# An antibody Fv against a Thermococcus nucleotidyltransferase

Our target is a nucleotidyltransferase from Thermococcus, or possibly one domain of it. The site is almost entirely helical, with aromatic and aliphatic side chains set among charged ones.

Here is the target: MSRAKVRSFGFEELLGEILKEGLFWAALGRPSEVMPFLRGKLLSNGIGVEGGRREYLEYLLDDLERFYKRVSWSDEIDERHWKALRSFHRDIVSVISSERA

And here is the starting antibody: VH: EVQLVQSGAEVKKPGSSVKVSCKASGYTFDSNYIHWVRQAPGQGLEWIGYIYIYSDITKYAQKFQGRVTLTSDKSTSTAYMELSSLRSEDTAVYYCARFDFSRLALDVWGQGTTVTVSS VL: DIQMTQSPSSLSASVGDRVTITCRASEHINNLLSWYQQKPGKVPKLLIYNANSLEEGVPSRFSGSGSGTDFTLTISSLQPEDVATYYCQHSKSPSLTFGQGTRLEIK

Predicted starting complex, target first:
């Protein structure tokens, strides 16, 4: 397996774990702390995008922040929240992967 | 095959509201950003807004703020656009379209819903 | 908001002609520009994304070029089925803006 395939595989899985941790933080009623945590984790693990797609990734993360806020108003994490998080995961991967490809 | 199937044509009176549906089918994975675009007779394409289906996150064009509401039904993979206080200028074909994040473009379009506003 | 200005507004050309349609953005949008084709009575269809990438199934006579603020859609040899209105659209931000359209007809 090439280094490129290993890094690509690794970033998607790691991103998924970071997003899930953010979901649990949001569910604990700490939505304002989620995005600084998430951005710190993305940066420290080299997960990101350069060039013109960086601005679009930021817009997607703004929507993710609004989503985490709504989670914090919920009594529990349910299947709707998991489906939304998987969709954010896929969409963020798409933005990042298209830049690197 | 991915398809967006919209509800049928509507004839409305000024001052009333219309609710157009957009059902996704053929998805291998959920497509979450649905944009709404309209086209008045003989005119160009005008962006209305978007909804992220499962999260219900929305954004509206300034022109439509206060009159448009985008919603979704998660159990049926259906997005809805409701436009209130209808005027004759709202006569148009209303499209829903999927936003693809790898292309950053609207790659799948619904067939359109004709909304006619007349007395 | 980013404004998109298309030129010309309408165009008549003969089968076999080279056709050029331009689109100008009010600010720098990198290569984040798409072209759509809307045939009479049909829904819009994605032709080109990222300024110059052809969507699958689009004939090779279509090409896109440009970056920054000035973009061009070219049909190298016009065919009868290319009668349509063509729209550009920026993807620099989620608040999408379309050009006003270019109506293409056969003489």

Numbering runs sequentially along each chain. Antibody residues carry the label VH or VL, and unlabelled residues belong to the target. Every structure here, and every gain or loss of binding, is computed rather than measured. Each candidate is built on the best design so far, which we call the reference, and compared with it.

## CDR-H2 and its neighbouring loops

We begin with VH S55->D. This CDR-H2 serine lies against the target's F67 and F88, and its backbone hydrogen-bonds to R70. In this variant, predicted binding is far weaker than in the reference. No reliable binding geometry emerges, but a plausible cause is the cost of stripping water from a carboxylate beside two phenyl rings. We keep the serine.

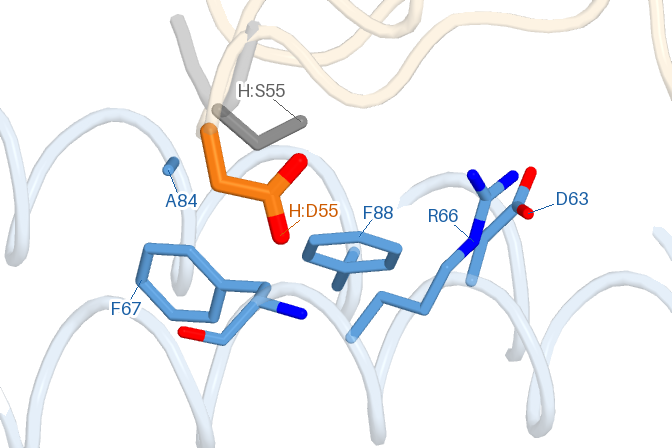
VH S55->D is laid onto the earlier pose near F67 and F88, with the old side chain gray, the new one orange and target residues blue. The close-ups each come from a single predicted structure, whose polar contacts are dashed; some don't hold up in repeat predictions, and the text doesn't count them.

Next door, VH Y54->K replaces a ring that rests on K83 and A84. Incorporating it is expected to reduce affinity sharply, and we discard it. The complex cannot be placed with confidence. Lysine probably gives up a flat packing surface while bringing positive charge toward R80 and K83.

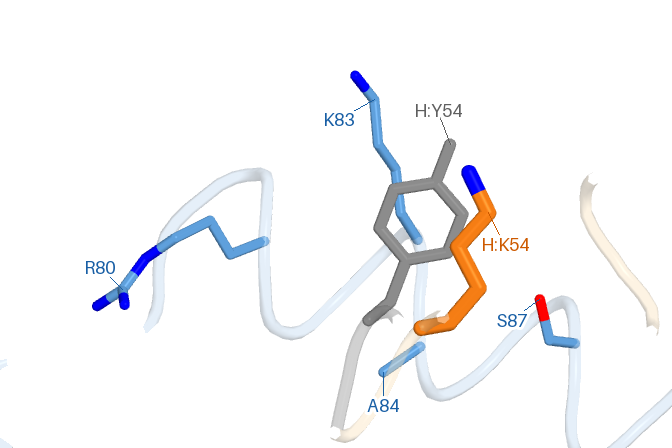
VH Y54->K is shown with R80, K83, A84 and S87.

Now we pair VH Y50->Q with VH L104->Q. The CDR-H2 tyrosine hydrogen-bonds to D63, and the CDR-H3 leucine sits against R53 and Y56. The prediction is a much looser binder, so both residues stay. The new contacts are uncertain. Glutamine may be too short for the first job or too polar for the second, and we cannot separate the two.

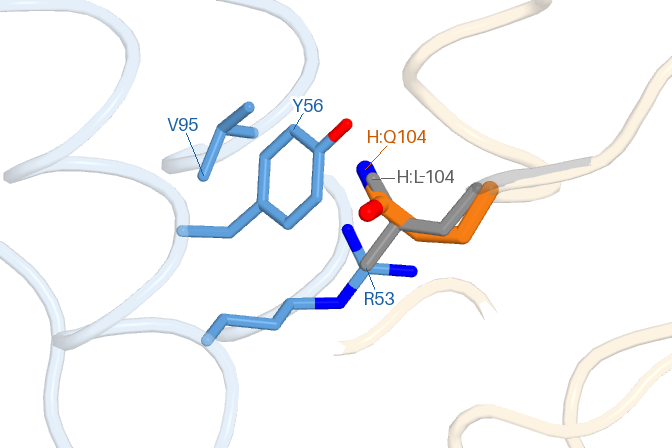
VH L104->Q is laid onto the earlier pose beside R53, Y56 and V95.

VH F29->S changes a CDR-H1 residue that has no consistent contact with the target. The substitution boosts predicted affinity and enters the reference. Serine hydrogen-bonds to R90, while VH N32 loses its contact with S87. The new bond may explain the gain, though removing a bulky ring could also let the loop settle differently.

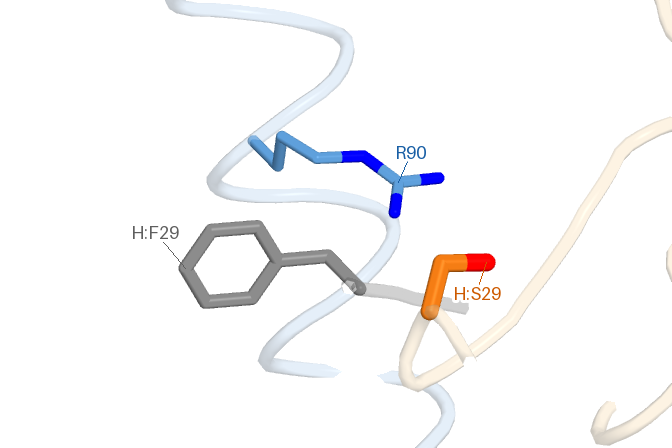
VH F29->S is shown with R90.

Consider VH I57->K together with VH S102->D. The CDR-H2 isoleucine lies across D63, R66, F67 and R70, and the CDR-H3 serine makes backbone hydrogen bonds to R53 and S98. Relative to the reference, the pair makes the modelled interaction far weaker, and we drop it. There is no dependable structure to inspect. Lysine near two arginines is a reasonable suspect, but the aspartate may contribute.

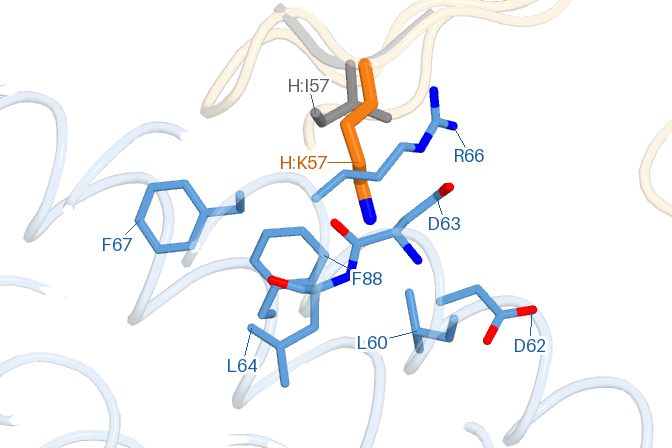
VH I57->K is laid onto the earlier pose among D63, R66 and F67.

The next candidate combines VH Y33->W and VH Y54->A. The first tyrosine, in CDR-H1, touches L60 and hydrogen-bonds to D63, while the second covers K83 and A84. With both substitutions, the complex is predicted to be much less stable, so neither is kept. Its geometry is unresolved. Tryptophan could crowd its site, alanine could leave a gap, or both.

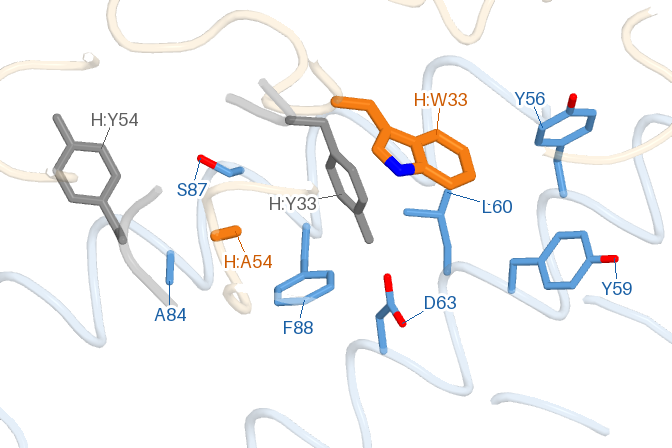
VH Y33->W and VH Y54->A are shown with L60, D63, A84 and nearby target residues.

VH T58->A alters a CDR-H2 residue whose backbone hydrogen-bonds to R66. In this variant, computed binding is weaker, and threonine stays. Alanine makes no lasting contact, and the bond from VH S102 to S98 also disappears. Alanine has the same backbone groups, so threonine's branched side chain may help hold them in position.

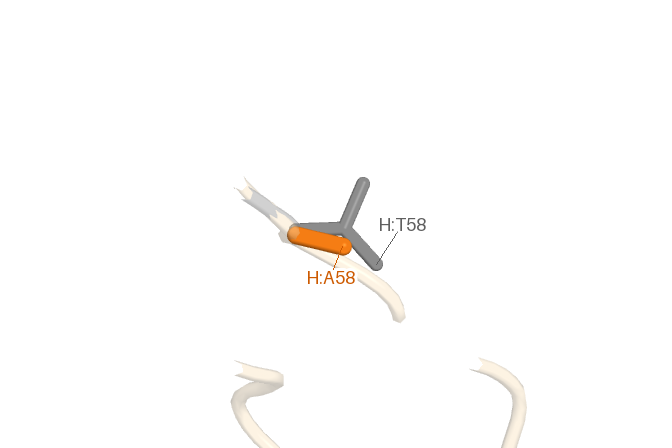
VH T58->A is shown with no target residue close enough to draw.

## Around the target's Y56

We move to CDR-H3 for VH F101->M. The phenylalanine contacts Y56, L60, D91 and V95, and its backbone bonds to R53. This substitution greatly boosts predicted affinity, giving us a new reference. Methionine lets go of L60 but keeps the rest. Elsewhere, VH Y52 gains packing against D91, VH S55 meets F88, and the VH D73 backbone bonds to R80. A flexible hydrophobic chain may let the whole domain seat better than the rigid ring does.

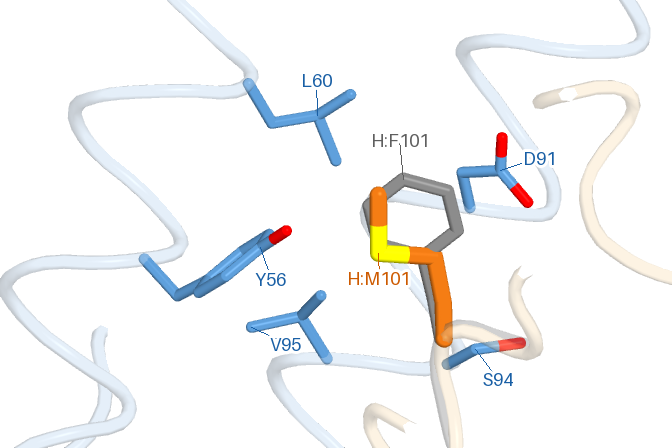
VH F101->M is shown among Y56, L60, D91 and V95.

VH Y33->F removes just the hydroxyl from the tyrosine that touches L60 and bonds to D63. Relative to the reference, the predicted interaction is far weaker, so we keep tyrosine. Phenylalanine only grazes Y56. VH Y52 gains contact with L60 but loses its packing on S87 and its bonds to the S87 and F88 backbone, while the VH D30 backbone picks up S87. The hydroxyl seems to anchor an arrangement that extends to neighbouring residues.

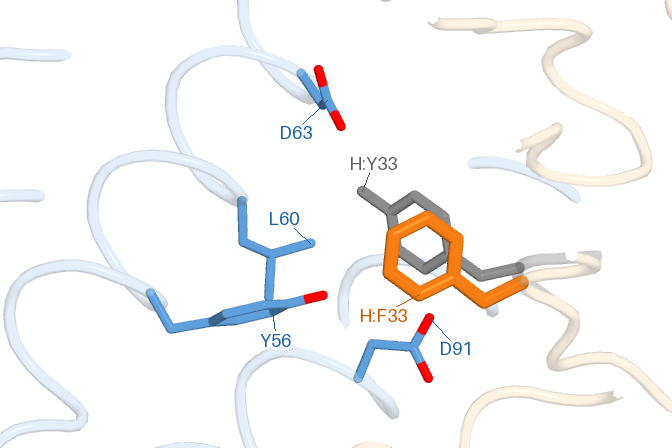
VH Y33->F is shown with Y56, L60, D63 and D91.

In CDR-L3, VL S93->G removes a side chain that leans on Y59. If the antibody takes this substitution, the complex is expected to be less stable, and we leave it out. The glycine backbone bonds to Y56 and VL K92 gains packing against E55, but VL P94 comes away from Y56. Lost packing and a floppier loop may outweigh those additions.

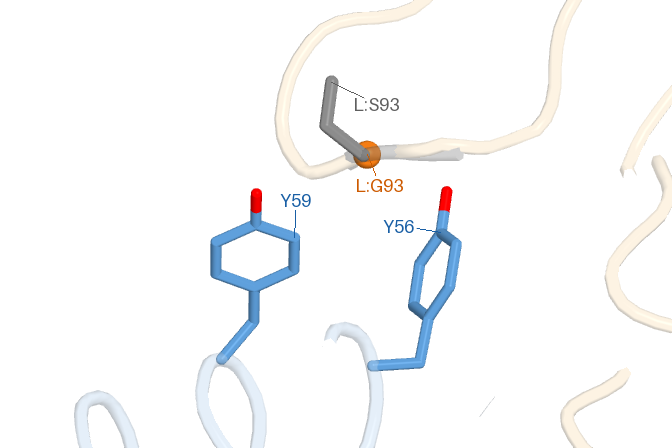
VL S93->G is shown with Y56 and Y59.

VH L104->F enlarges the CDR-H3 leucine that sits against R53 and Y56. In this variant, modelled binding is far weaker, and the reference stands. The ring keeps both partners and even reaches V95. However, VH M101 and VH S102 lose their backbone bonds to R53, as does VH K74 to R80. The extra bulk probably pushes the loop out of register.

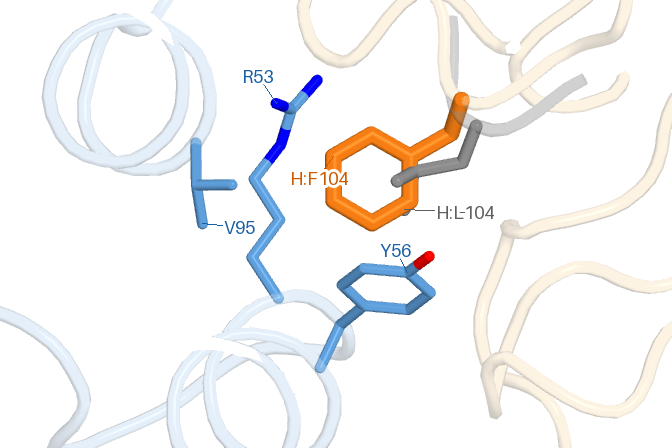
VH L104->F is shown with R53, Y56 and V95.

VH L104->A instead shrinks that same contact with R53 and Y56. Incorporating it is predicted to reduce affinity, so leucine remains. Alanine has no steady partner. VL P94 loses Y56 and VH D56 loses its bond to R70, although VL K92 gains packing against E55. Taken together, the variants here suggest a space suited to a medium-sized hydrophobic side chain.

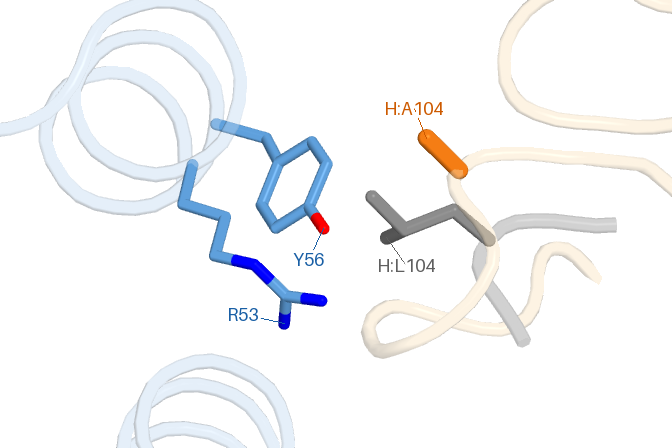
VH L104->A is shown with R53 and Y56.

## The edges of the site

Now we combine VH S102->D with VL K92->L. The serine's backbone bonds to R53, and the CDR-L3 lysine forms a salt bridge with E55. The prediction is a looser binder, and neither substitution is carried forward. Aspartate keeps the backbone bond, while leucine merely touches E55. VH D30 gains packing against R90, but VH R103 ends up near the target's R100. The lost salt bridge and this meeting of like charges could both cost something, so we cannot blame either substitution alone.

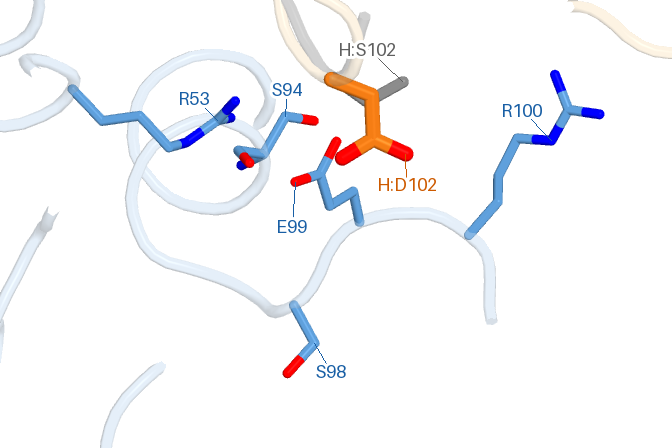
VH S102->D is shown with R53, S98, E99 and R100.

Next, VH D56->Q comes with VL P94->W. The CDR-H2 aspartate has a salt bridge to R80 and a backbone bond to R70, and the CDR-L3 proline rests on Y56 and Y59. The pair severely compromises predicted affinity and is set aside. Tryptophan keeps both tyrosines, which gain bonds from the VL S91 and VL K92 backbone. Glutamine keeps R70, but R80 loses the salt bridge and its bonds to VH Y54, VH S72 and VH D73, and now lies near the positive VH K74. That disrupted network is a plausible cause, though tryptophan's bulk may share responsibility.

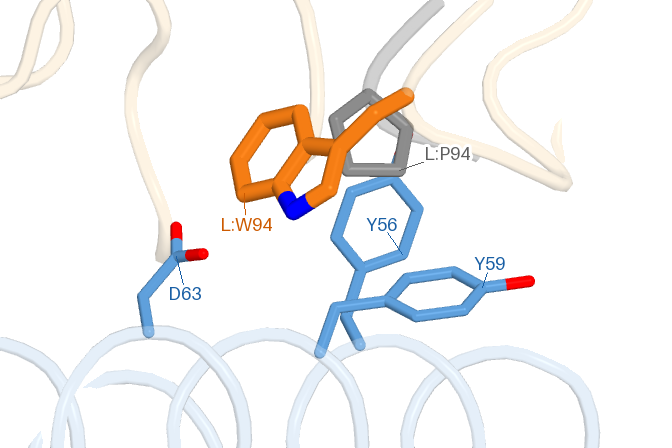
VL P94->W is shown with Y56, Y59 and D63.

Another candidate joins VH Y54->F with VL N30->Y. The tyrosine now contacts R80, K83 and A84, with a backbone bond to R80, while the CDR-L1 asparagine only brushes G51 and G52. Relative to the reference, the computed interaction is stronger, and we adopt both. VL Y30 lies against the two glycines, whose exposed backbone can suit a flat ring. VH F54 keeps K83 and A84 but releases R80, and the backbone bonds from VH D56 to R70 and VH K74 to R80 disappear. This candidate alone cannot tell us which substitution helps.

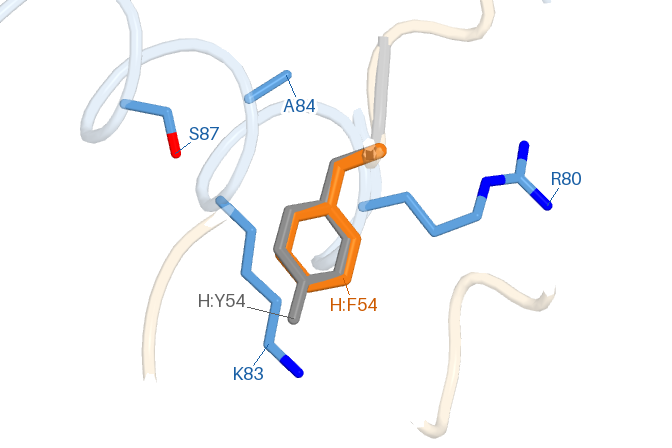
VH Y54->F is shown with R80, K83, A84 and S87.

VH F54->Y returns the hydroxyl to the ring on K83 and A84, leaving VL Y30 in place. With this substitution, the complex is predicted to be about as stable as before, so the reference keeps phenylalanine. Tyrosine recovers its packing and backbone bond with R80, and VH K74 trades packing on R80 for a backbone bond. Since either ring serves, the preceding gain most likely comes from VL N30->Y.

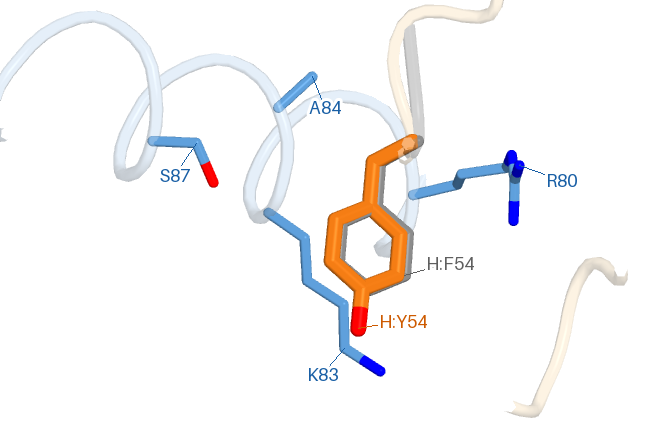
VH F54->Y is shown with R80, K83, A84 and S87.

## The interface as a whole

The best design carries VH F29->S, VH Y54->F, VH F101->M and VL N30->Y. It is predicted to bind far better than the starting antibody, with a confidently modelled interface.

Here is its sequence: VH: EVQLVQSGAEVKKPGSSVKVSCKASGYTSDSNYIHWVRQAPGQGLEWIGYIYIFSDITKYAQKFQGRVTLTSDKSTSTAYMELSSLRSEDTAVYYCARFDMSRLALDVWGQGTTVTVSS VL: DIQMTQSPSSLSASVGDRVTITCRASEHIYNLLSWYQQKPGKVPKLLIYNANSLEEGVPSRFSGSGSGTDFTLTISSLQPEDVATYYCQHSKSPSLTFGQGTRLEIK

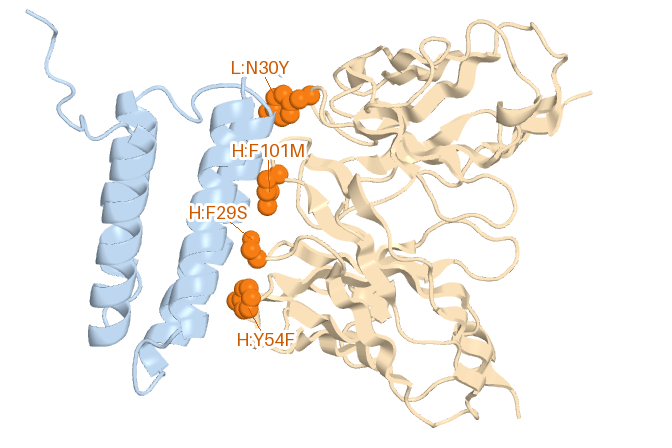
The final complex is shown with the target pale blue, the antibody pale orange and the side chains that differ from the start as orange spheres.

So what does this target want? At the centre, the predictions favor tyrosines that can hydrogen-bond: VH Y33 and VH Y50 to D63, and VH Y52 to D91 and the S87 and F88 backbone. The evidence for the hydroxyl is direct only at VH Y33. Beside Y56, they favor moderately sized hydrophobic side chains, methionine at VH 101 and leucine at VH 104, with the CDR-H3 backbone still reaching R53.

Around that centre, they favor an aromatic ring at VH 54 over K83 and A84, tyrosine at VL 30 over the glycines, and serine over phenylalanine at VH 29. They also support keeping VH S55, VH T58 and VL S93. VH D56, VH I57, VL K92 and VL P94 look worth keeping too, though that evidence comes from paired substitutions.

The predictions argue against negative charge beside F67 and F88, positive charge beside R80 and K83, and either a ring or a gap at VH 104. Above all, they favor a side chain that fits while leaving its neighbours' hydrogen bonds and packing in place over one that simply touches more of the target.